Variants of a minibinder against a Nocardia plasmid activator

The target is the plasmid replication, integration and excision activator from Nocardia.

Target sequence: MALKDLRFTVAFNEAFEKGLVLVGEIEPDTEYNQNRNAPARQKVDPVTGLRQWKATATNPAETNPKKSSIQVIFLADVAPVPSTPEVLPGMRSIVLENVTLQPKVTGQGEFKTLGWTVRATGIAGDNSGAKVPAADPGAARPARSDSKAA

Starting binder sequence: SLAGLSPSEKKAYKKLLDDMDEEMLESVIELALKLLSEGGITFKEFEAKAERRVAEYNAKFQVKKAEFLAN

Predicted structure:
Amino acid sequence: MALKDLRFTVAFNEAFEKGLVLVGEIEPDTEYNQNRNAPARQKVDPVTGLRQWKATATNPAETNPKKSSIQVIFLADVAPVPSTPEVLPGMRSIVLENVTLQPKVTGQGEFKTLGWTVRATGIAGDNSGAKVPAADPGAARPARSDSKAA
Amino acid sequence: SLAGLSPSEKKAYKKLLDDMDEEMLESVIELALKLLSEGGITFKEFEAKAERRVAEYNAKFQVKKAEFLAN
């Protein structure tokens, strides 16, 4: 295993201390295909064997506006579906699950900077396939009211 | 000035850039492995040290660039 292939597990709150804001949709991460007659193929992560999904997010903790937008690669059999409400049109707060960071060199030519490939296996609260036991409807409604007005 | 380089000199310069990128990335990864073995680091602490390593490699690149252009 080459050192450049190492991925460092990090707690979400440690990497993104002010959270992340998803911008737009989570889409399949497809290979560029020079043959326009062939269907686009979704990338598969060679380390995990899982399909890749790409997303754009804003990092509120980042003070450099040129670095505040990041790409997140989700490793999952199906696209994550966030359950959080939109805070602005097309934007919702998210919490990533099983975050890994891989360092990379960014910038061209003489001036290099440190960048990160951000991967996650999902979004917290995206367990939409789990079957919820039937809830007692009466438990959600306090039925008591005193009939005497003060 | 890089504008006056021949095609072969441009290829050699690109190799210098690629080699420096690889050295820098390996140094950052070695730093990460060392800090993980010590335990108790935060991501912010690691990132700050890694950025210092990148700055050191950018300075080192300027020396190597000057050597390249002097030949």

All structures and binding outcomes here are computed predictions, and none has been measured experimentally.

1. Q: Leu17, in the binder's first helix, grazes target Gly109. What does Leu17Arg do to predicted binding?
A: Predicted binding is improved, and this variant becomes the parent sequence. Arg17 hydrogen-bonds to the backbone of target Gly109, which probably outweighs the cost of placing its positive charge near target Lys112.

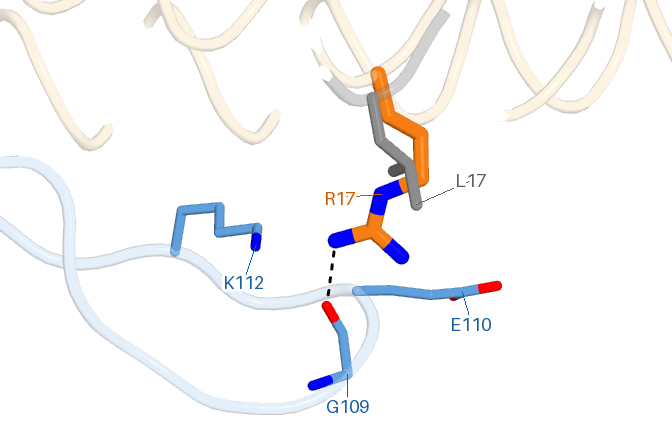
Leu17Arg, with the old side chain in gray, the new one in orange, and target Gly109, Glu110 and Lys112 in blue. Dashes in these pictures mark polar contacts in a single prediction; some don't hold up in repeat predictions, and the text doesn't count them.

2. Q: Arg17Pro replaces the arginine that now bonds to target Gly109 and lies near target Lys112. How does this variant compare?
A: It is a poorer predicted binder, so Arg17 stays. Pro17 makes no lasting target contact, and binder Val28 loses touch with target Leu114. Proline cannot donate the hydrogen bond and may also distort the helix.

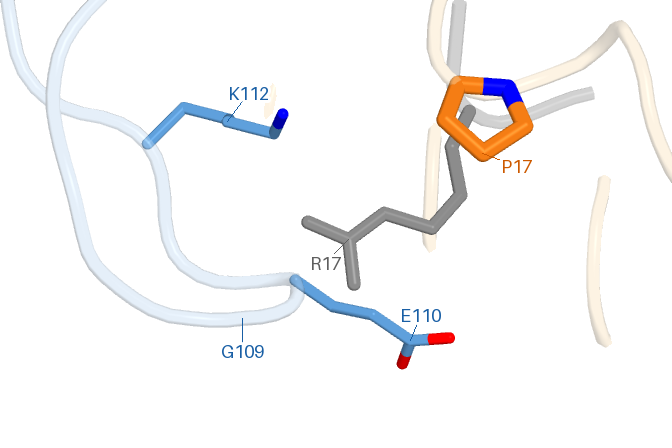
Arg17Pro beside target Gly109, Glu110 and Lys112.

3. Q: Asn58, in the binder's second helix, rests against target Phe111 and hydrogen-bonds to the backbone of target Lys112. Is Asn58Ile favorable?
A: The edit is computed to be unfavorable and is dropped. Ile58 touches target Lys112, but its nonpolar side chain cannot bond to the backbone, which is the likely cost. Binder Phe43 also loses contact with target Val10.

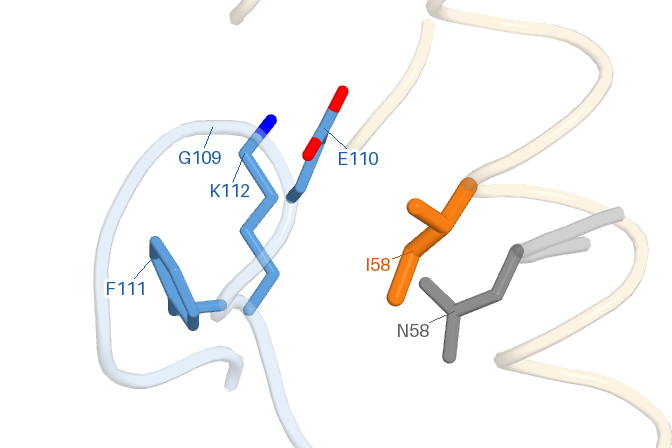
Asn58Ile with the target loop from Gly109 to Lys112.

4. Q: Ile29, in the binder's first helix, lies against target Leu3, Lys4 and Pro103. What follows from Ile29Leu?
A: Predicted binding is reduced, and the parent sequence stands. Leu29 touches the same residues, while binder Val28 trades target Leu114 for Pro103 and binder Leu33 reaches target Leu3. These contacts do not clearly explain the result.

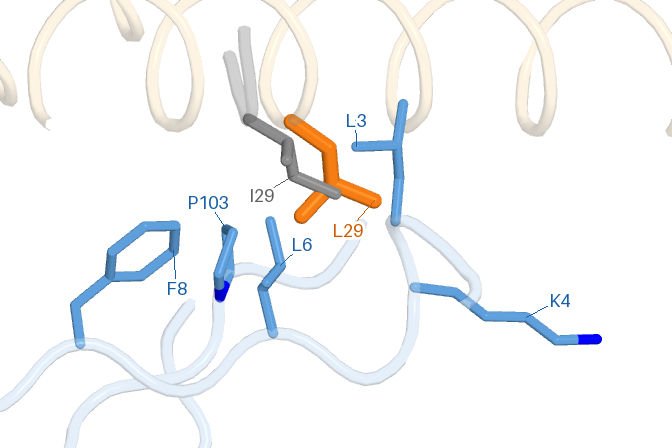
Ile29Leu among target Leu3, Lys4, Leu6, Phe8 and Pro103.

5. Q: Binder Leu2, in a loop, and Tyr13, in the first helix, brush target Glu110, while Lys65 in the second helix forms a salt bridge with it. How do Leu2Trp, Tyr13Arg and Lys65Tyr fare together?
A: They give a poorer predicted binder and are not kept. Arg13 now forms a salt bridge with target Glu110, but neither Trp2 nor Tyr65 holds a target contact. The new charge pair may not make up for the old one, though no single edit can be blamed.

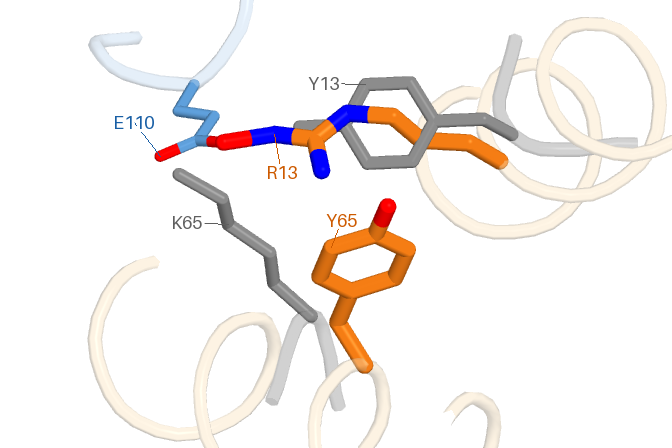
Tyr13Arg and Lys65Tyr around target Glu110.

6. Q: Phe43, in the binder's second helix, nestles among target Val10, Glu14, Leu101 and Trp116, with a backbone hydrogen bond to Glu14. What is the effect of Phe43Asn?
A: Predicted binding is reduced, so Phe43 remains. Asn43 hydrogen-bonds to the backbone of target Glu14 but loses the ring's packing. A small polar side chain probably cannot cover this largely hydrophobic patch.

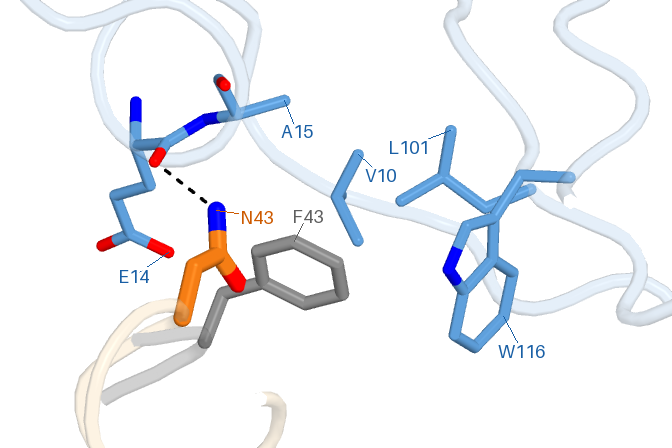
Phe43Asn with target Val10, Glu14, Ala15, Leu101 and Trp116.

7. Q: Phe61, in the binder's second helix, has only a glancing contact with target Glu110. Does Phe61Met help?
A: This variant is a poorer predicted binder and is set aside. Met61 has no persistent target contact, and binder Asp21 parts from target Val105. The rigid ring may support the interface in a way that flexible methionine does not.

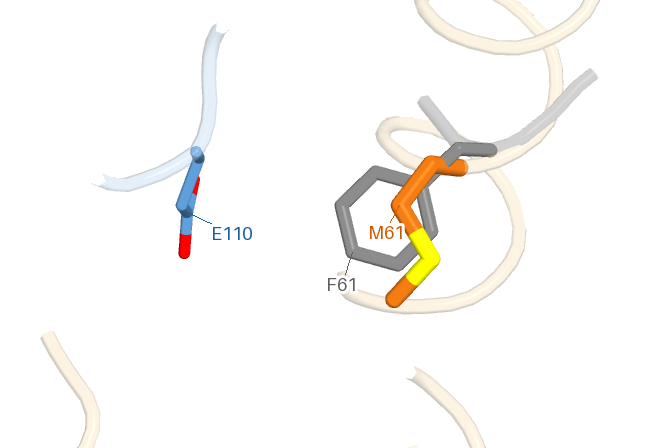
Phe61Met next to target Glu110.

8. Q: Phe61Arg puts a positive charge in place of the same ring at the edge of target Glu110. How does predicted binding respond?
A: It is reduced, and Phe61 is retained. Arg61 forms a salt bridge with target Glu110 and hydrogen-bonds to its backbone. However, binder Lys65 no longer lies against that glutamate, and binder Val28 loses target Leu114. Arg61 may be competing for a partner that Lys65 already serves.

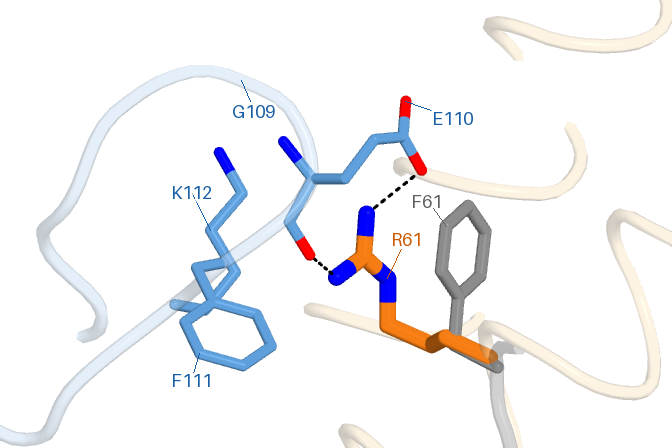
Phe61Arg near target Gly109 to Lys112, with the old binder laid onto the new pose.

9. Q: Met24, in the binder's first helix, sits against target Val105. What does Met24Phe bring?
A: The edit is computed to be unfavorable and is not carried forward. Phe24 still meets target Val105 but gains no partner, while binder Val54 loses target Thr113. The bulkier ring may disturb nearby packing.

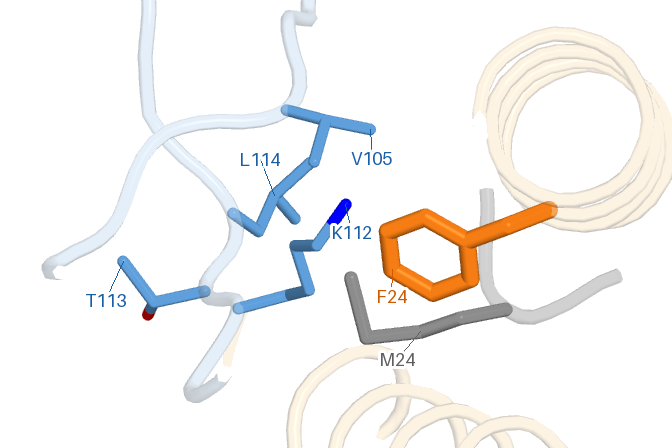
Met24Phe with target Val105, Lys112, Thr113 and Leu114.

10. Q: In the binder's first helix, Leu25 contacts target Pro103 and Lys104. In its second, Phe46 leans on target Trp116 and Ala50 just reaches target Leu114. What happens with Leu25Gln, Phe46Leu and Ala50Leu?
A: Predicted binding is improved, and all three edits enter the parent sequence. Gln25 hydrogen-bonds to the backbone of target Pro103 and Val105. Leu46 only skims target Trp116, but Leu50 fits against target Pro103, Leu114 and Trp116. Binder Glu47 and Glu51 also gain contact with target Trp116 and Leu114, respectively. Plausibly the amide satisfies exposed strand backbone while Leu50 fills a hydrophobic gap, but the contributions cannot be separated.

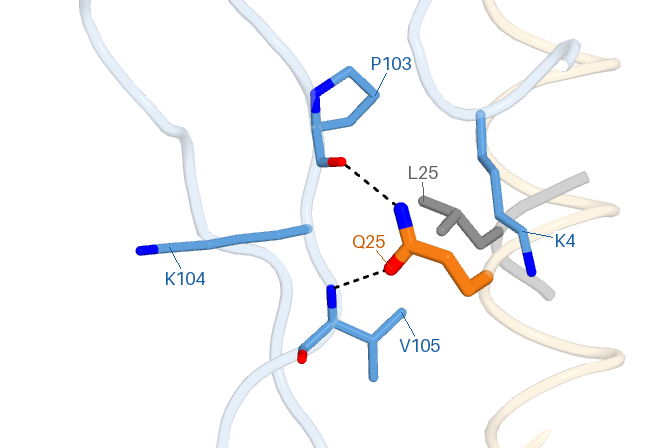
Leu25Gln with target Lys4, Pro103, Lys104 and Val105.

11. Q: Glu47, in the binder's second helix, lies against target Trp116 and hydrogen-bonds to it. How does Glu47Phe fare?
A: Predicted binding is greatly reduced, so Glu47 stays. Phe47 contacts target Leu114 and Trp116, but the hydrogen bond is gone and binder Glu51 no longer reaches Leu114. This suggests that the tryptophan is better served here by a hydrogen-bond acceptor than by more hydrophobic surface.

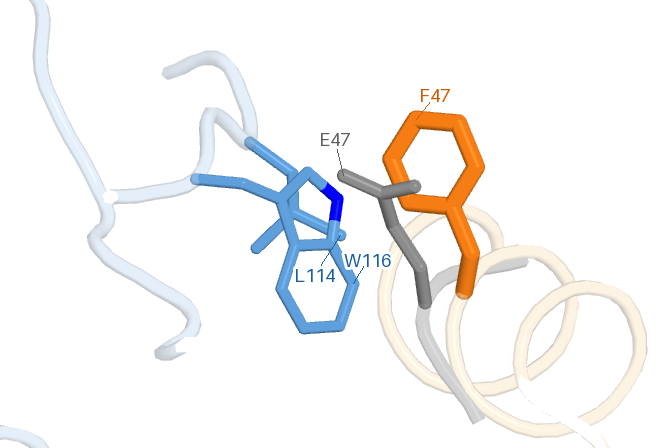
Glu47Phe beside target Leu114 and Trp116, with the old binder superimposed on the new pose.

12. Q: Binder Ile29 touches target Leu3, binder Leu46 skims target Trp116, and binder Leu50 meets target Pro103, Leu114 and Trp116. What comes of Ile29Tyr, Leu46Trp and Leu50Val?
A: The variant is a far poorer predicted binder and is discarded. Tyr29 spreads over target Met1, Ala2, Leu3 and Leu6, and Trp46 reaches target Phe8, Pro103 and Trp116, while Val50 keeps only target Leu114. The binder also shifts on the target. The large rings may push it out of place as the shorter valine gives up packing, though their separate effects are unknown.

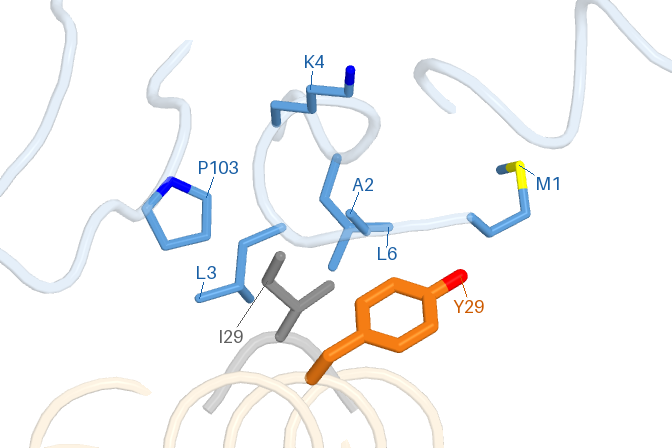
Ile29Tyr with target Met1 to Lys4, Leu6 and Pro103.

13. Q: Along the binder's second helix, Phe43 contacts target Glu14, Ala15, Leu101 and Trp116, Val54 contacts target Lys112 and Thr113, and Asn58 bonds to the backbone of target Lys112. What do Phe43His, Val54Ser and Asn58Trp do together?
A: They are computed to be strongly unfavorable, and none is kept. His43 retains only target Ala15 and Leu101, Ser54 has no stable contact, and Trp58 merely brushes target Glu110 and Lys112. The combined loss of hydrophobic packing and a hydrogen bond probably explains the large drop.

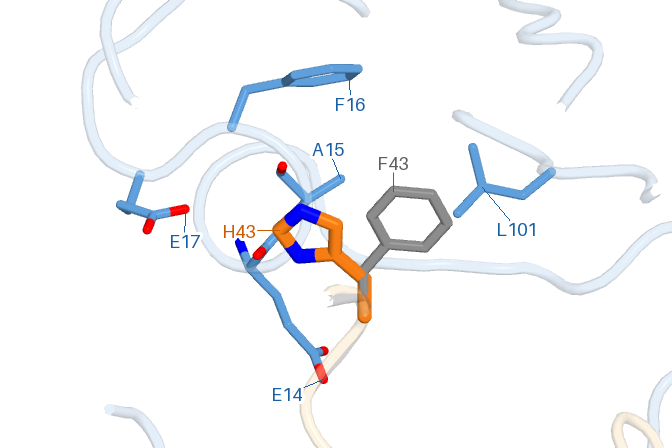
Phe43His near target Glu14 to Glu17 and Leu101, with the old binder laid onto the new pose.

14. Q: Glu22, in the binder's first helix, has no consistent contact with the target. Does Glu22Lys matter?
A: Predicted binding is reduced, and Glu22 is retained. Lys22 makes no consistent contact either, and binder Arg17 regains a hydrogen bond to the backbone of target Gly109. The contacts leave this outcome unexplained.

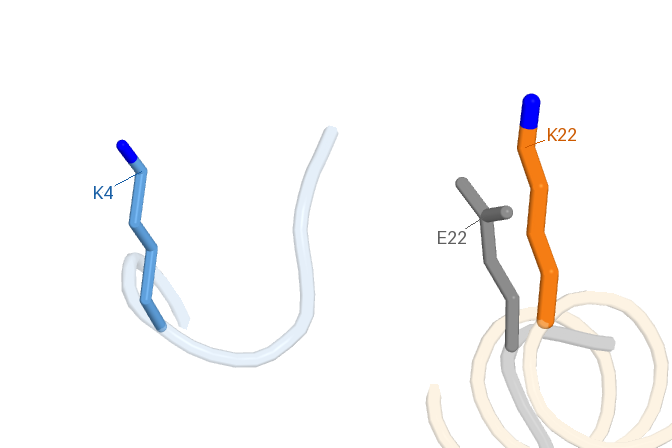
Glu22Lys shown with target Lys4.

15. Q: Binder Gln25 bonds to the target backbone at Pro103 and Val105, binder Leu46 grazes target Trp116, and binder Asn58 bonds to the target backbone at Lys112. How does a variant with Gln25Glu, Leu46Glu and Asn58Asp compare?
A: It is a much poorer predicted binder, so the parent sequence stands. Glu25 and Glu46 make only faint contact with target Leu3 and Phe8, respectively, and Asp58 still touches target Phe111. The backbone bonds from positions 25 and 58 disappear. Unlike amides, carboxylates cannot donate hydrogen bonds to backbone carbonyls, which is likely part of the combined cost.

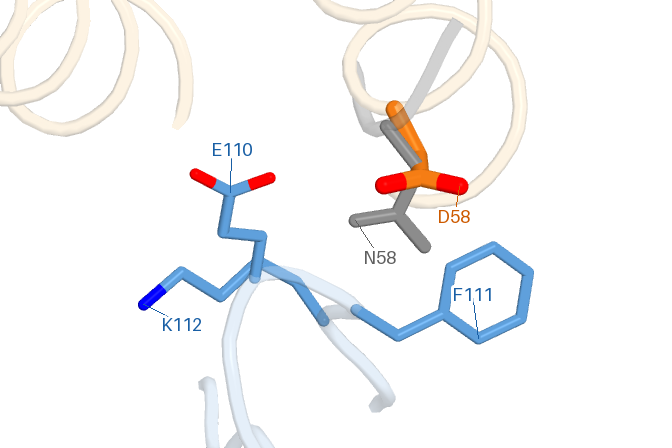
Asn58Asp beside target Glu110, Phe111 and Lys112.

16. Q: Asp21, in the binder's first helix, forms a salt bridge with target Lys112, while binder Gln25 and Asn58 make the backbone bonds just described. What is the outcome of Asp21Met, Gln25Thr and Asn58Gln?
A: The set is computed to be unfavorable and is dropped. Met21 touches target Lys112 without pairing its charge, and Thr25 scarcely reaches target Val105. Gln58 bonds to the backbone of target Glu110 and Lys112, so the cost may lie at the other two positions, although this variant cannot establish that.

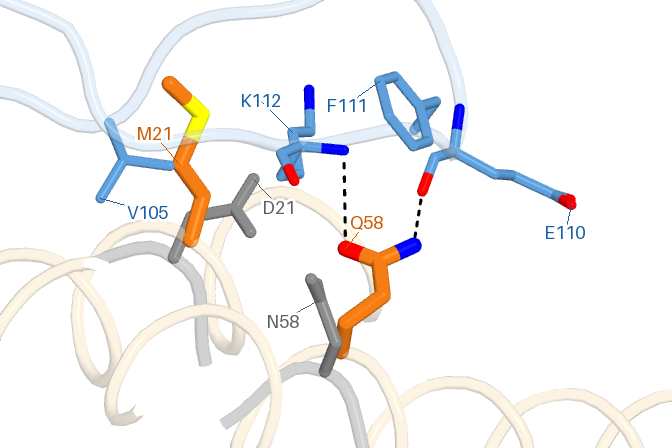
Asn58Gln and Asp21Met with target Val105, Glu110, Phe111 and Lys112.

17. Q: Binder Ile29 rests against target Leu3, in a loop near the target's N-terminus. What does Ile29Asn do?
A: It gives a better predicted binder and is kept. Asn29 only lightly touches target Leu3, Leu6 and Pro103, while binder Leu33 gains contact with Leu3. That gain also accompanies the unfavorable Ile29Leu, so it cannot be the whole explanation. A small polar side chain may simply suit this spot better than a bulky one.

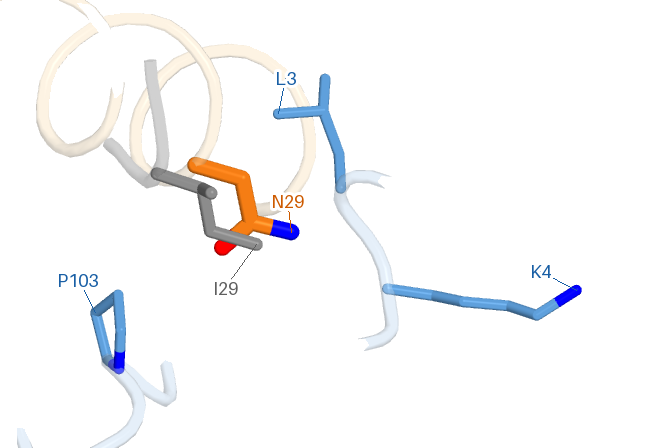
Ile29Asn with target Leu3, Lys4 and Pro103.

Variant 17 is the best overall and a far better predicted binder than the start, with a confidently modelled interface. It carries Leu17Arg, Leu25Gln, Ile29Asn, Phe46Leu and Ala50Leu.

Final binder sequence: SLAGLSPSEKKAYKKLRDDMDEEMQESVNELALKLLSEGGITFKELEAKLERRVAEYNAKFQVKKAEFLAN

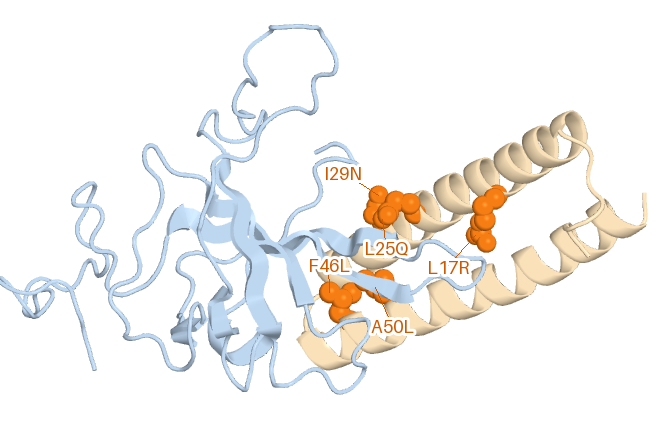
The whole final complex, with the target in pale blue, the binder in pale orange and the side chains that differ from the start as orange spheres.

The predictions favor a binder that covers the target's hydrophobic surface and hydrogen-bonds to its exposed backbone. For packing, they favor phenylalanine at binder position 43, against target Val10, Leu101 and Trp116, and methionine over phenylalanine at 24, against target Val105. Leucines at 46 and 50 are favored as a set with Gln25, with Leu50 covering target Leu114 and Trp116.

Among polar contacts, the predictions favor donors to the target backbone: binder Arg17 at target Gly109 or Glu110, binder Gln25 at target Pro103 and Val105, and binder Asn58 at target Lys112. They also favor an acceptor, binder Glu47, beside target Trp116. The salt bridges from binder Asp21 to target Lys112 and from binder Lys65 to target Glu110 appear worth keeping, though both are altered only alongside other edits. Asparagine is preferred at binder position 29, and phenylalanine at 61.

The binder edits to avoid on these predictions are proline at 17, lysine at 22, a small polar residue at 43, and nonpolar replacements for the hydrogen-bonding side chains at 47 and 58. Combinations that put acids at 25, 46 and 58, or large rings at 29 and 46 with a smaller residue at 50, are strongly disfavored. Added contacts alone do not ensure better predicted binding, especially when they displace existing ones.